Shaping a minibinder against a Rhizobium DUF982 protein

A leucine lies on one of the target's helices, offering a greasy side chain to lean on and a backbone open to hydrogen bonding. The site around it mixes other nonpolar residues with glutamines, lysines and glutamates. The target is a DUF982 domain-containing protein from Rhizobium, and the sequence used here may be a single domain of it.

Target sequence: MAQWWSKPVIVETRKTGDRLVISNSERAAEYMLSEWPTLEDGQAYKAAQKALQQSHDGKLEAEKAREAFLAALAEGEVFVFDE

The binder is a 68-residue minibinder that meets the target through its first and third helices.

Starting binder: SFEEVMRLMSAVYRNEASIEEVERAIREYESGSRYLASGKASEDEAQEIRWELFFLGIFLEKYFRDNN

This is the structural model for those sequences.
């Protein structure tokens, strides 16, 4: 079952002008599969994959998974909207 | 490996999955699930398989949602 994040992460998709609101680990994992714009070799990228899976299994707090996902976005230089 | 599975699924998804690729993903999901259920995997193997199954499940769920 999805564990909702208290604050969403809003990112640009591959379509210019389109935004995606990500509020849980499953949507974040979907974004990493379908929209990820850069190489999958970074440490933060790999840590986020693990954190998202662990949170999905109830083994990690949702907020910690959100923090890991944000770190991966920063590593990949993906723009994050402030809302 | 998990990394190869992720790279393949990302590339397939971005280029629209073929029926063959979806069938492969289903077979890999079923194979991994059976191996975990068997109890034969070491803890390190089991964790890698759980990561693969998580992302395979996300891929298949989105595929069927997007294609009815």
């Amino acid at each position: 079952m999805a564990q909702w994040w208290s604050k969403p992460v809003i990112v640009e998709t591959r379509k210019t002008g389109d935004r995606l609101v990500i509020s849980n680990s499953e949507r974040a994992a979907e974004y990493m599969l379908s929209e990820w714009p850069t190489l999958e070799d970074g440490q933060a990228y790999k840590a986020a994959q693990k954190a998202l899976q662990q949170s999905h299994d109830g083994k990690l707090e949702a907020e910690k998974a959100r923090e890991a996902f944000l770190a991966a976005l920063a590593e990949g230089e993906v723009f994050v909207f402030d809302e | 490996s998990f990394e190869e599975v992720m790279r393949l699924m990302s590339a397939v998804y971005r280029n629209e999955a073929s029926i063959e690729e979806v069938e492969r993903a289903i077979r890999e999901y079923e194979s991994g699930s059976r191996y975990l259920a068997s109890g034969k995997a070491s803890e390190d193997e089991a964790q890698e398989i759980r990561w693969e199954l998580f992302f395979l499940g996300i891929f298949l769920e989105k595929y069927f949602r997007d294609n009815n």

All structures and binding outcomes here come from computation rather than measurement. Each design adds substitutions to the baseline, the best binder so far, and is compared with it.

The first design combines R7M, R14F and R50P, and it is a far poorer predicted binder. Beforehand, the binder's Arg7 has no lasting contact, while its Arg14 and Arg50 sit near positive charges on the target. Afterward, the binder cannot be placed reliably, so there are no new contacts to compare. Proline may disrupt the third helix, but its effect is not isolated. The starting binder remains the baseline.

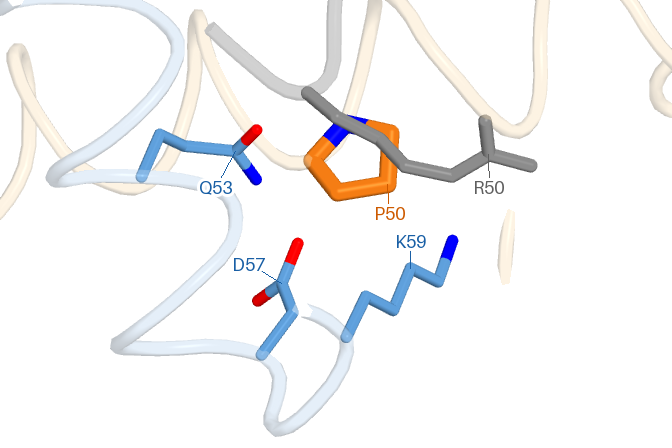
R50P beside target Gln53, Asp57 and Lys59, with the old side chain in gray, the new one in orange and target residues in blue. Dashes in these pictures mark polar contacts in a single prediction; a bond that most other predictions lack is treated as absent in the text.

With F2L, E3A and W51I, the modelled interaction gets much stronger. On the first helix, Leu2 keeps the contact with target Gln49, and Ala3 only grazes the target. On the third, Ile51 gives up tryptophan's hydrogen bond to target Gln53 but still lies against that residue and Lys50, and adds Gln49. Binder Met6 and Arg7 also reach target Met32 and Leu39, respectively. Smaller side chains may let the helices settle closer, though no single substitution can take the credit. All three enter the baseline.

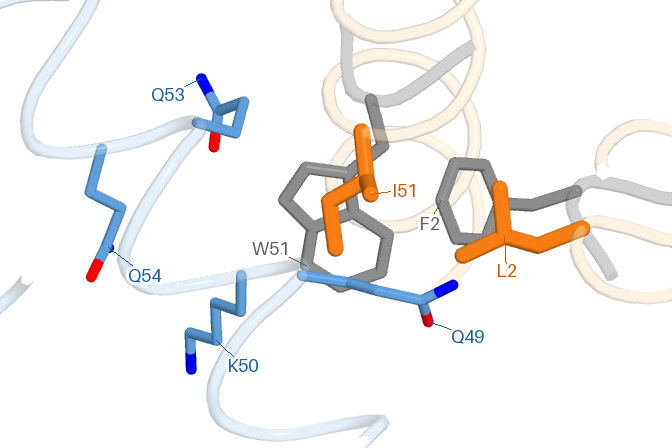
W51I and F2L with target Gln49, Lys50, Gln53 and Gln54.

R14V is predicted to be harmless but no help, and is not kept. The binder's arginine rests against the target's own Arg14 and hydrogen bonds to the backbone of target Trp36, whereas valine makes no lasting contact. Relief from charge repulsion may offset the lost interactions.

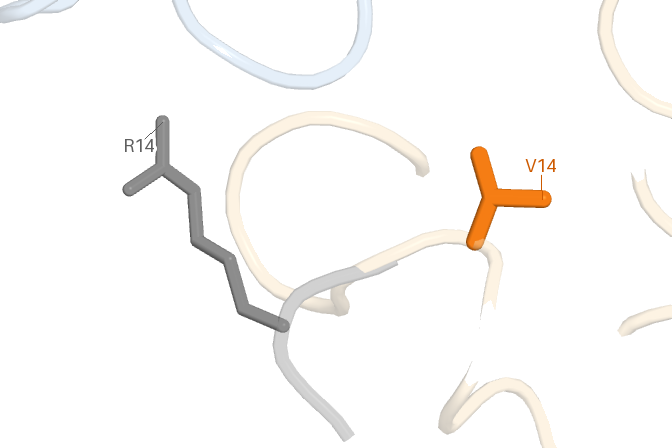
R14V, with the old binder laid onto the new pose and no target residue near enough to draw.

S10T leaves predicted binding about the same. Serine and threonine both carry a hydroxyl, and both hydrogen bond from the first helix to the backbone of target Leu33, the leucine introduced above. The extra methyl group seems to add nothing, and serine stays.

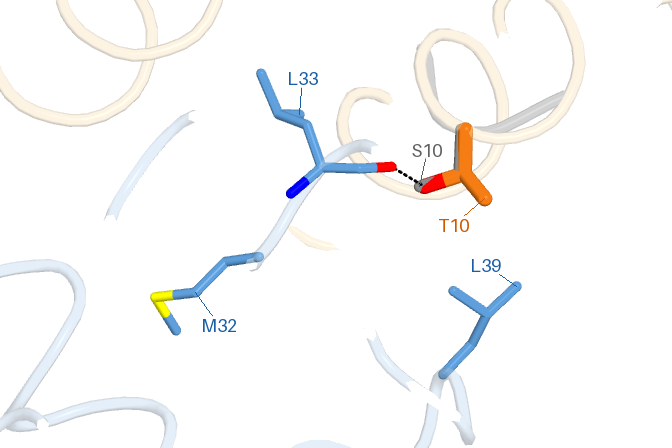
S10T with target Met32, Leu33 and Leu39.

The design carrying L2E, R7N and F55Y is predicted to bind more weakly. Binder positions 2 and 7 let go of target Gln49 and Leu39. On the third helix, Tyr55 gains a hydrogen bond to the backbone of target Gln49 but loses phenylalanine's contact with target Met32. Trading packing for polarity is a plausible cost, and the baseline stands.

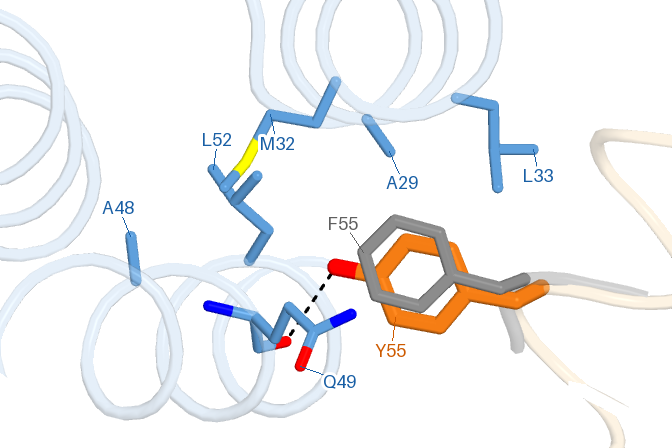
F55Y among target Ala29, Met32, Leu33 and Gln49.

Together, F54W and F59Y are predicted to be harmful. Binder Phe54 nestles among target Ala29, Leu52, Gln53 and His56. Tryptophan keeps these partners and extends to target Ser25 and Glu26, while binder Ile58 loses target Glu26 and Ala29. Position 59 only brushes target Leu33 with either ring. The larger tryptophan may crowd its neighbour, though the tyrosine could also contribute. Neither is kept.

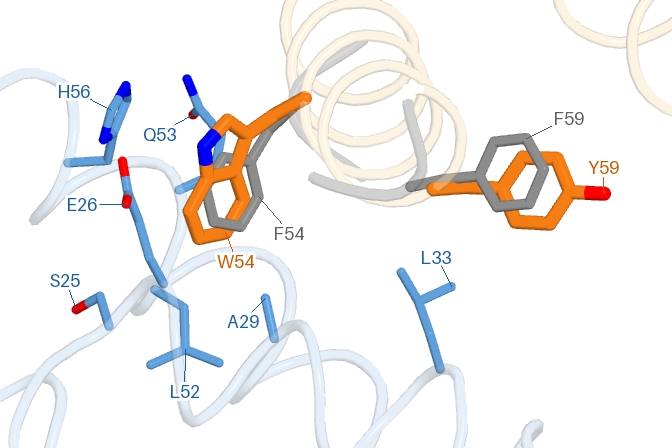
F54W and F59Y with target Ser25, Glu26, Ala29, Leu33, Leu52, Gln53 and His56.

F54L alone gives a poorer predicted binder. Leucine touches the same target residues as phenylalanine, but binder Ile58 slips off target Ala29 and Leu33, and binder Met6 off target Met32. A flat ring probably fills this hollow better than a branched chain and helps position the rest of the binder. Phe54 stays.

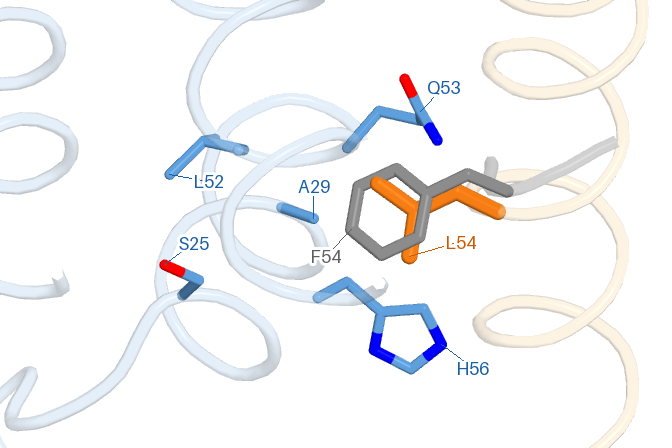
F54L with target Ala29, Leu52, Gln53 and His56.

F59A is predicted to be helpful and joins the baseline. Neither side chain does more than skim target Leu33, so direct contact does not explain the gain. The changes appear on the first helix, where Tyr13 and Arg14 pick up target Glu30 and Ser34, while binder Met6 and Arg7 lose packing. Removing a bulky ring from the third helix may allow a better overall fit.

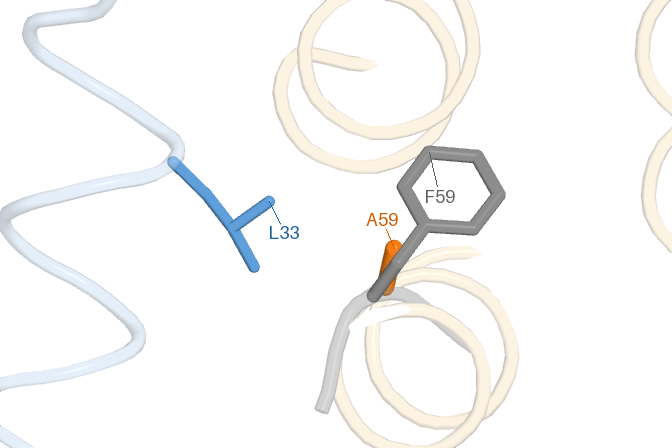
F59A beside target Leu33.

Adding R7W and M9A makes a better predicted binder, and both are carried forward. Binder Arg7 only grazes target Trp36, whereas Trp7 rests against Leu39 in a target loop. Position 9 stays at the fringe of target Leu33. A broad ring covering a nonpolar leucine is an appealing explanation, but trimming the methionine may matter too.

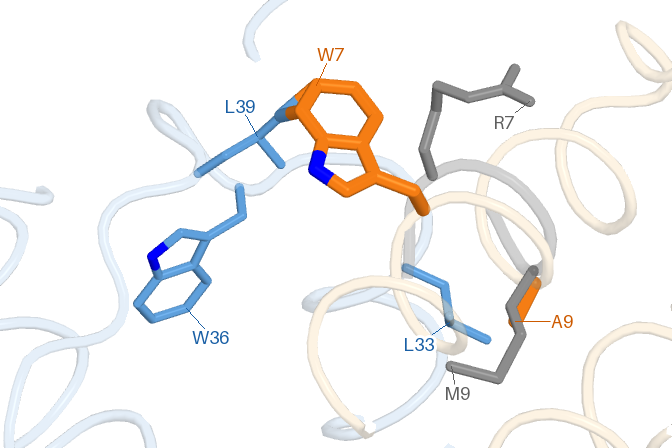
R7W and M9A with target Leu33, Trp36 and Leu39.

With S10L, the modelled interaction gets weaker, so serine is retained. Leucine reaches target Leu39 but has no hydroxyl for the hydrogen bond to the backbone of target Leu33. Binder Arg14 now bonds to that stretch of backbone, apparently without making up the loss. This suggests that position 10 is better used for a hydrogen bond than for nonpolar contact alone.

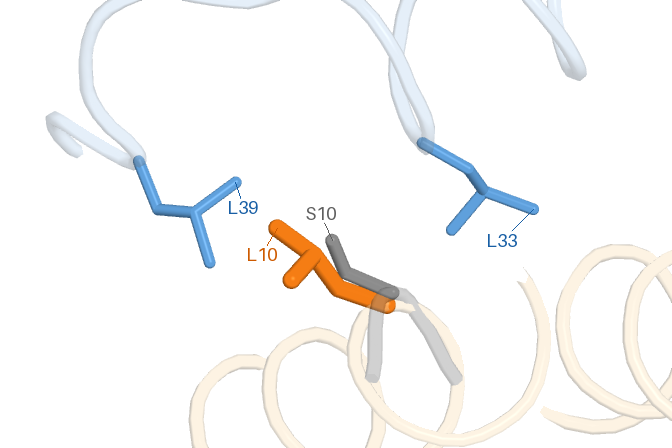
S10L with target Leu33 and Leu39.

Q47E is predicted to be neutral and is not adopted. On the third helix, Gln47 lies against target Lys50 and hydrogen bonds to target Gln53. Glutamate keeps the packing and exchanges the hydrogen bond for a salt bridge to that lysine, while binder Trp7 loses target Leu39. The trade appears to be even.

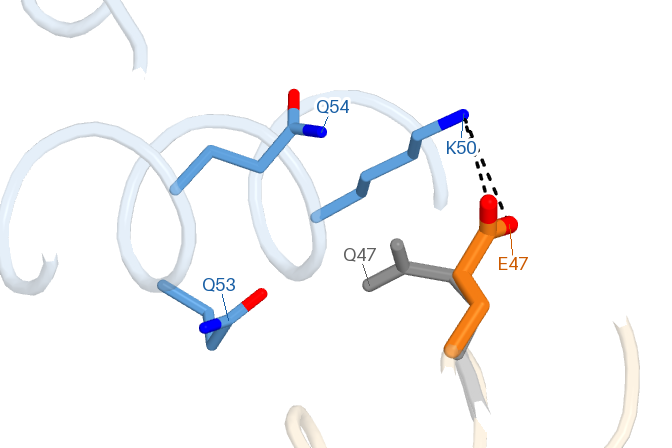
Q47E with target Lys50, Gln53 and Gln54.

The F54K design is predicted to bind far more weakly and is set aside. Lysine still touches target Gln53 and His56, even hydrogen bonding to the histidine, but it abandons target Ala29 and Leu52. A flexible, charged side chain seems a poor match for the nonpolar part of this hollow.

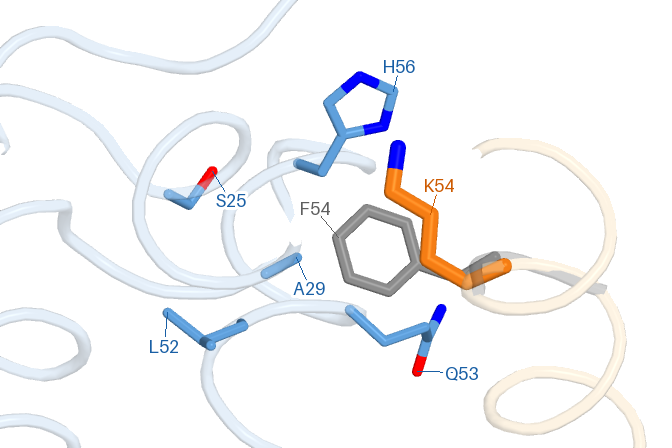
F54K with target Ala29, Leu52, Gln53 and His56.

Combining W7R, S10R and Q47E leaves the modelled interaction about as strong, and the baseline holds. Binder position 7 loses target Leu39, and Glu47 again pairs with target Lys50. In place of serine's hydrogen bond, Arg10 bonds to the target backbone at Met32, leans on target Leu33 and forms a salt bridge with target Glu40. These gains may balance the lost tryptophan contact.

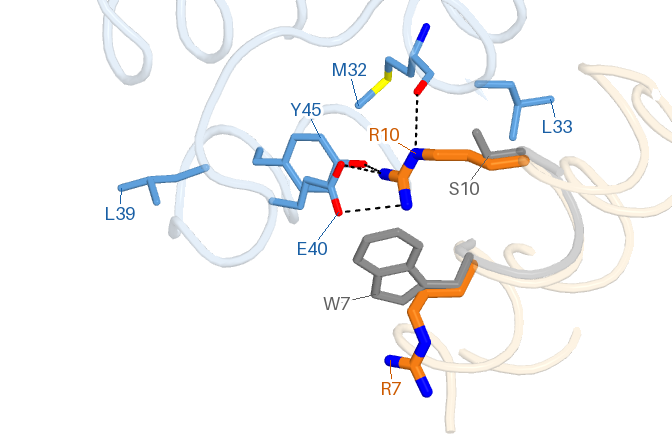
S10R and W7R with target Met32, Leu33, Leu39 and Glu40.

R50G with F54T is predicted to be very harmful, and both are dropped. Binder Thr54 keeps target Gln53 and His56 but falls short of Ala29 and Leu52. Gly50 removes a positive charge near target Lys59, yet glycine also tends to loosen helices. Lost packing and a less stable third helix could both contribute.

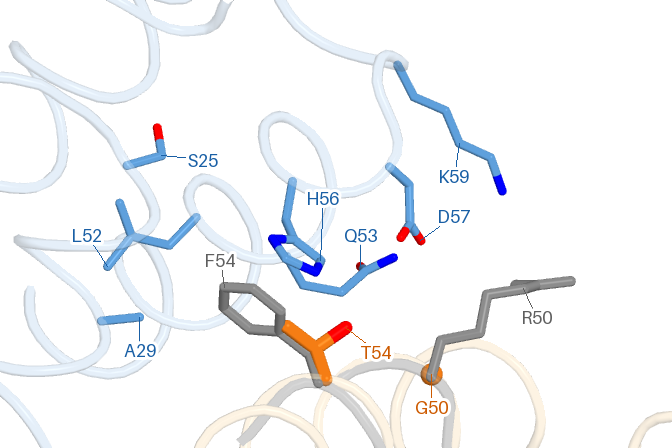
F54T and R50G with target Ala29, Leu52, Gln53, His56 and Lys59.

R14E and R50G yield a poorer predicted binder, leaving the baseline unchanged. Glu14 turns a like-charge approach to target Lys15 into a salt bridge and stays against target Ser34. Gly50 ends the like-charge approach to target Lys59 and hardly meets the target. These contacts do not explain the decline; glycine's cost to the helix may outweigh the better charge pairing.

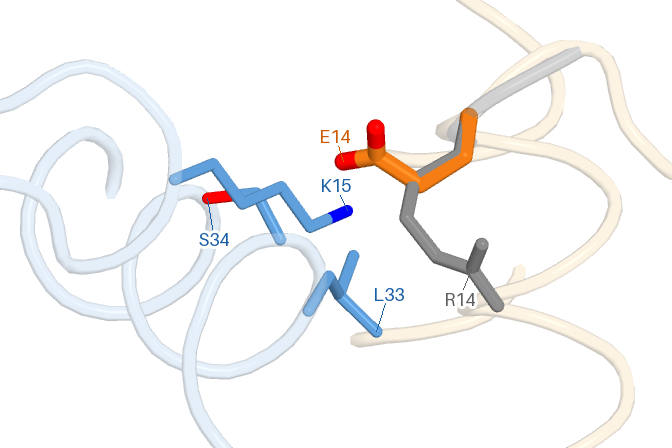
R14E with target Lys15, Leu33 and Ser34.

L2R is predicted to be harmless, without a gain, so leucine stays. Where binder Leu2 rests against target Gln49, arginine hydrogen bonds to that glutamine and to the backbone of target Lys46. This end of the first helix seems to accept either kind of contact.

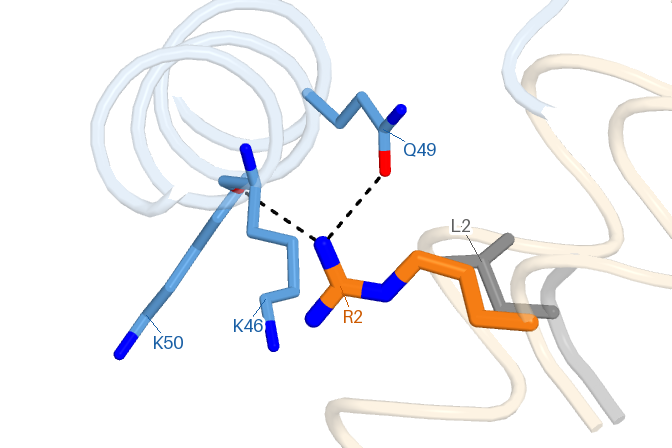
L2R with target Lys46, Gln49 and Lys50.

The modelled interaction gets weaker with E16N, F54H and F55M, and none is kept. Binder position 16, in a loop, has no lasting contact either way. His54 retains target Leu52, Gln53 and His56 but loses Ala29, while binder Met55 retains target Ala29 and Leu33 but loses Met32 and Gln49. Thinner packing where the phenylalanines stood is the likely cause.

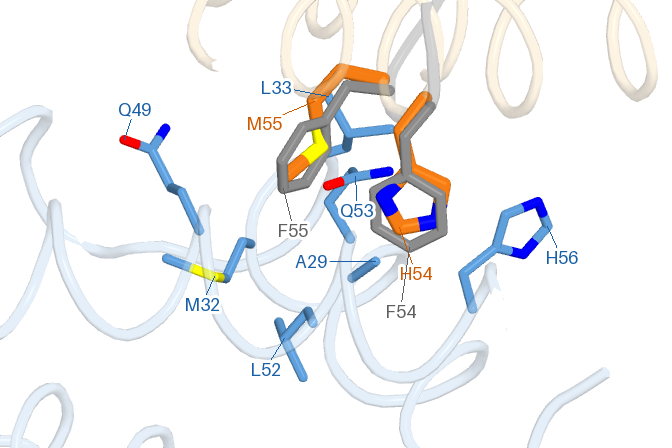
F54H and F55M with target Ala29, Met32, Leu33, Gln49, Leu52, Gln53 and His56.

A design with A9L, Y13M and R50L is predicted to bind more weakly and is not adopted. Binder Leu9 makes fuller contact with target Leu33 than alanine does, and Met13 keeps tyrosine's target partners, Glu30, Leu33 and Ser34. Binder Leu50 removes the charge near target Lys59 but only skims the surface, and binder Arg14 loses target Ser34. With other contacts gained along the third helix, no clear cause emerges.

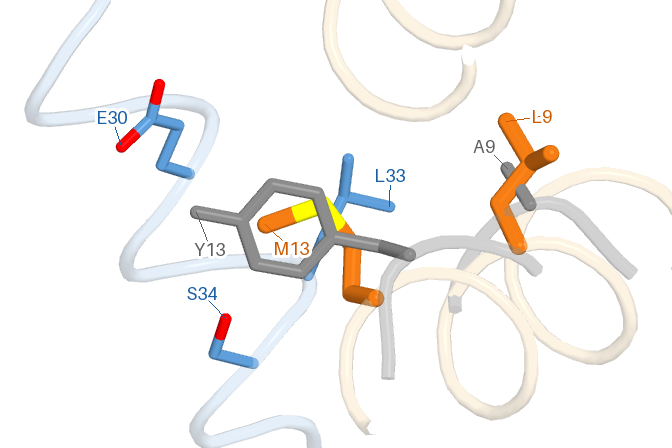
Y13M and A9L with target Glu30, Leu33 and Ser34.

A9S and F54S make a far poorer predicted binder. Position 9 remains marginal to target Leu33, but binder Ser54 keeps only target Gln53, giving up Ala29, Leu52 and His56. The emptied hollow is the likelier cause, in line with the other substitutions at position 54.

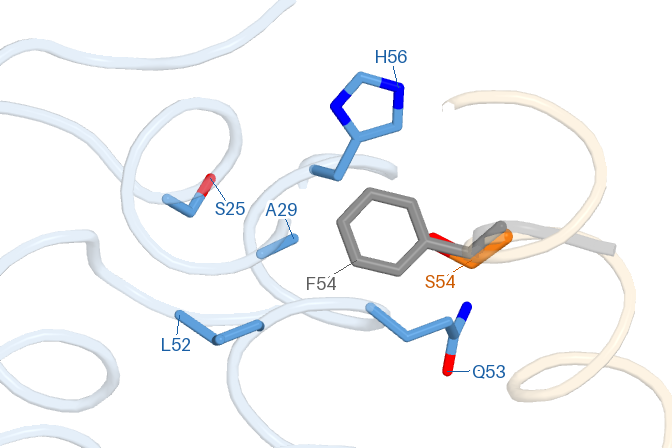
F54S with target Ala29, Leu52, Gln53 and His56.

The best design overall is the baseline carrying F2L, E3A, R7W, M9A, W51I and F59A. It is predicted to bind far more tightly than the starting binder, and its interface is modelled with confidence.

Final binder: SLAEVMWLASAVYRNEASIEEVERAIREYESGSRYLASGKASEDEAQEIRIELFFLGIALEKYFRDNN

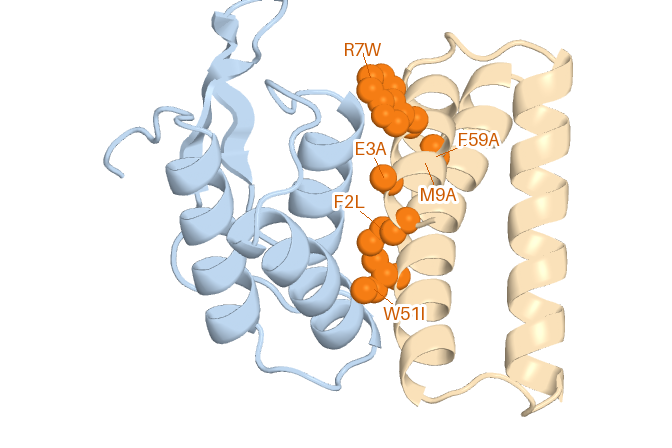
The whole final complex, with the target in pale blue, the binder in pale orange and the side chains that differ from the start as orange spheres.

The predictions favor, most clearly, phenylalanine at binder position 54, set among target Ala29, Leu52, Gln53 and His56. Every design replacing it fares worse, and among them the largest losses come when contact with Leu52 disappears. Beside it, they favor Phe55 across target Ala29, Met32, Leu33 and Gln49, and a small alanine at position 59. Isoleucine at 51 and tryptophan at 7 also belong to the preferred arrangement, although each arrives with other substitutions.

On the first helix, the predictions favor a side chain at position 10 that hydrogen bonds to the target backbone around Leu33, with binder Tyr13 packed nearby and either leucine or arginine at position 2 reaching target Gln49. Designs that add salt bridges bring no predicted gain. The things to avoid are a small or charged residue at 54, a purely nonpolar one at 10, and probably proline or glycine at 50, within the helix that carries the key aromatic rings.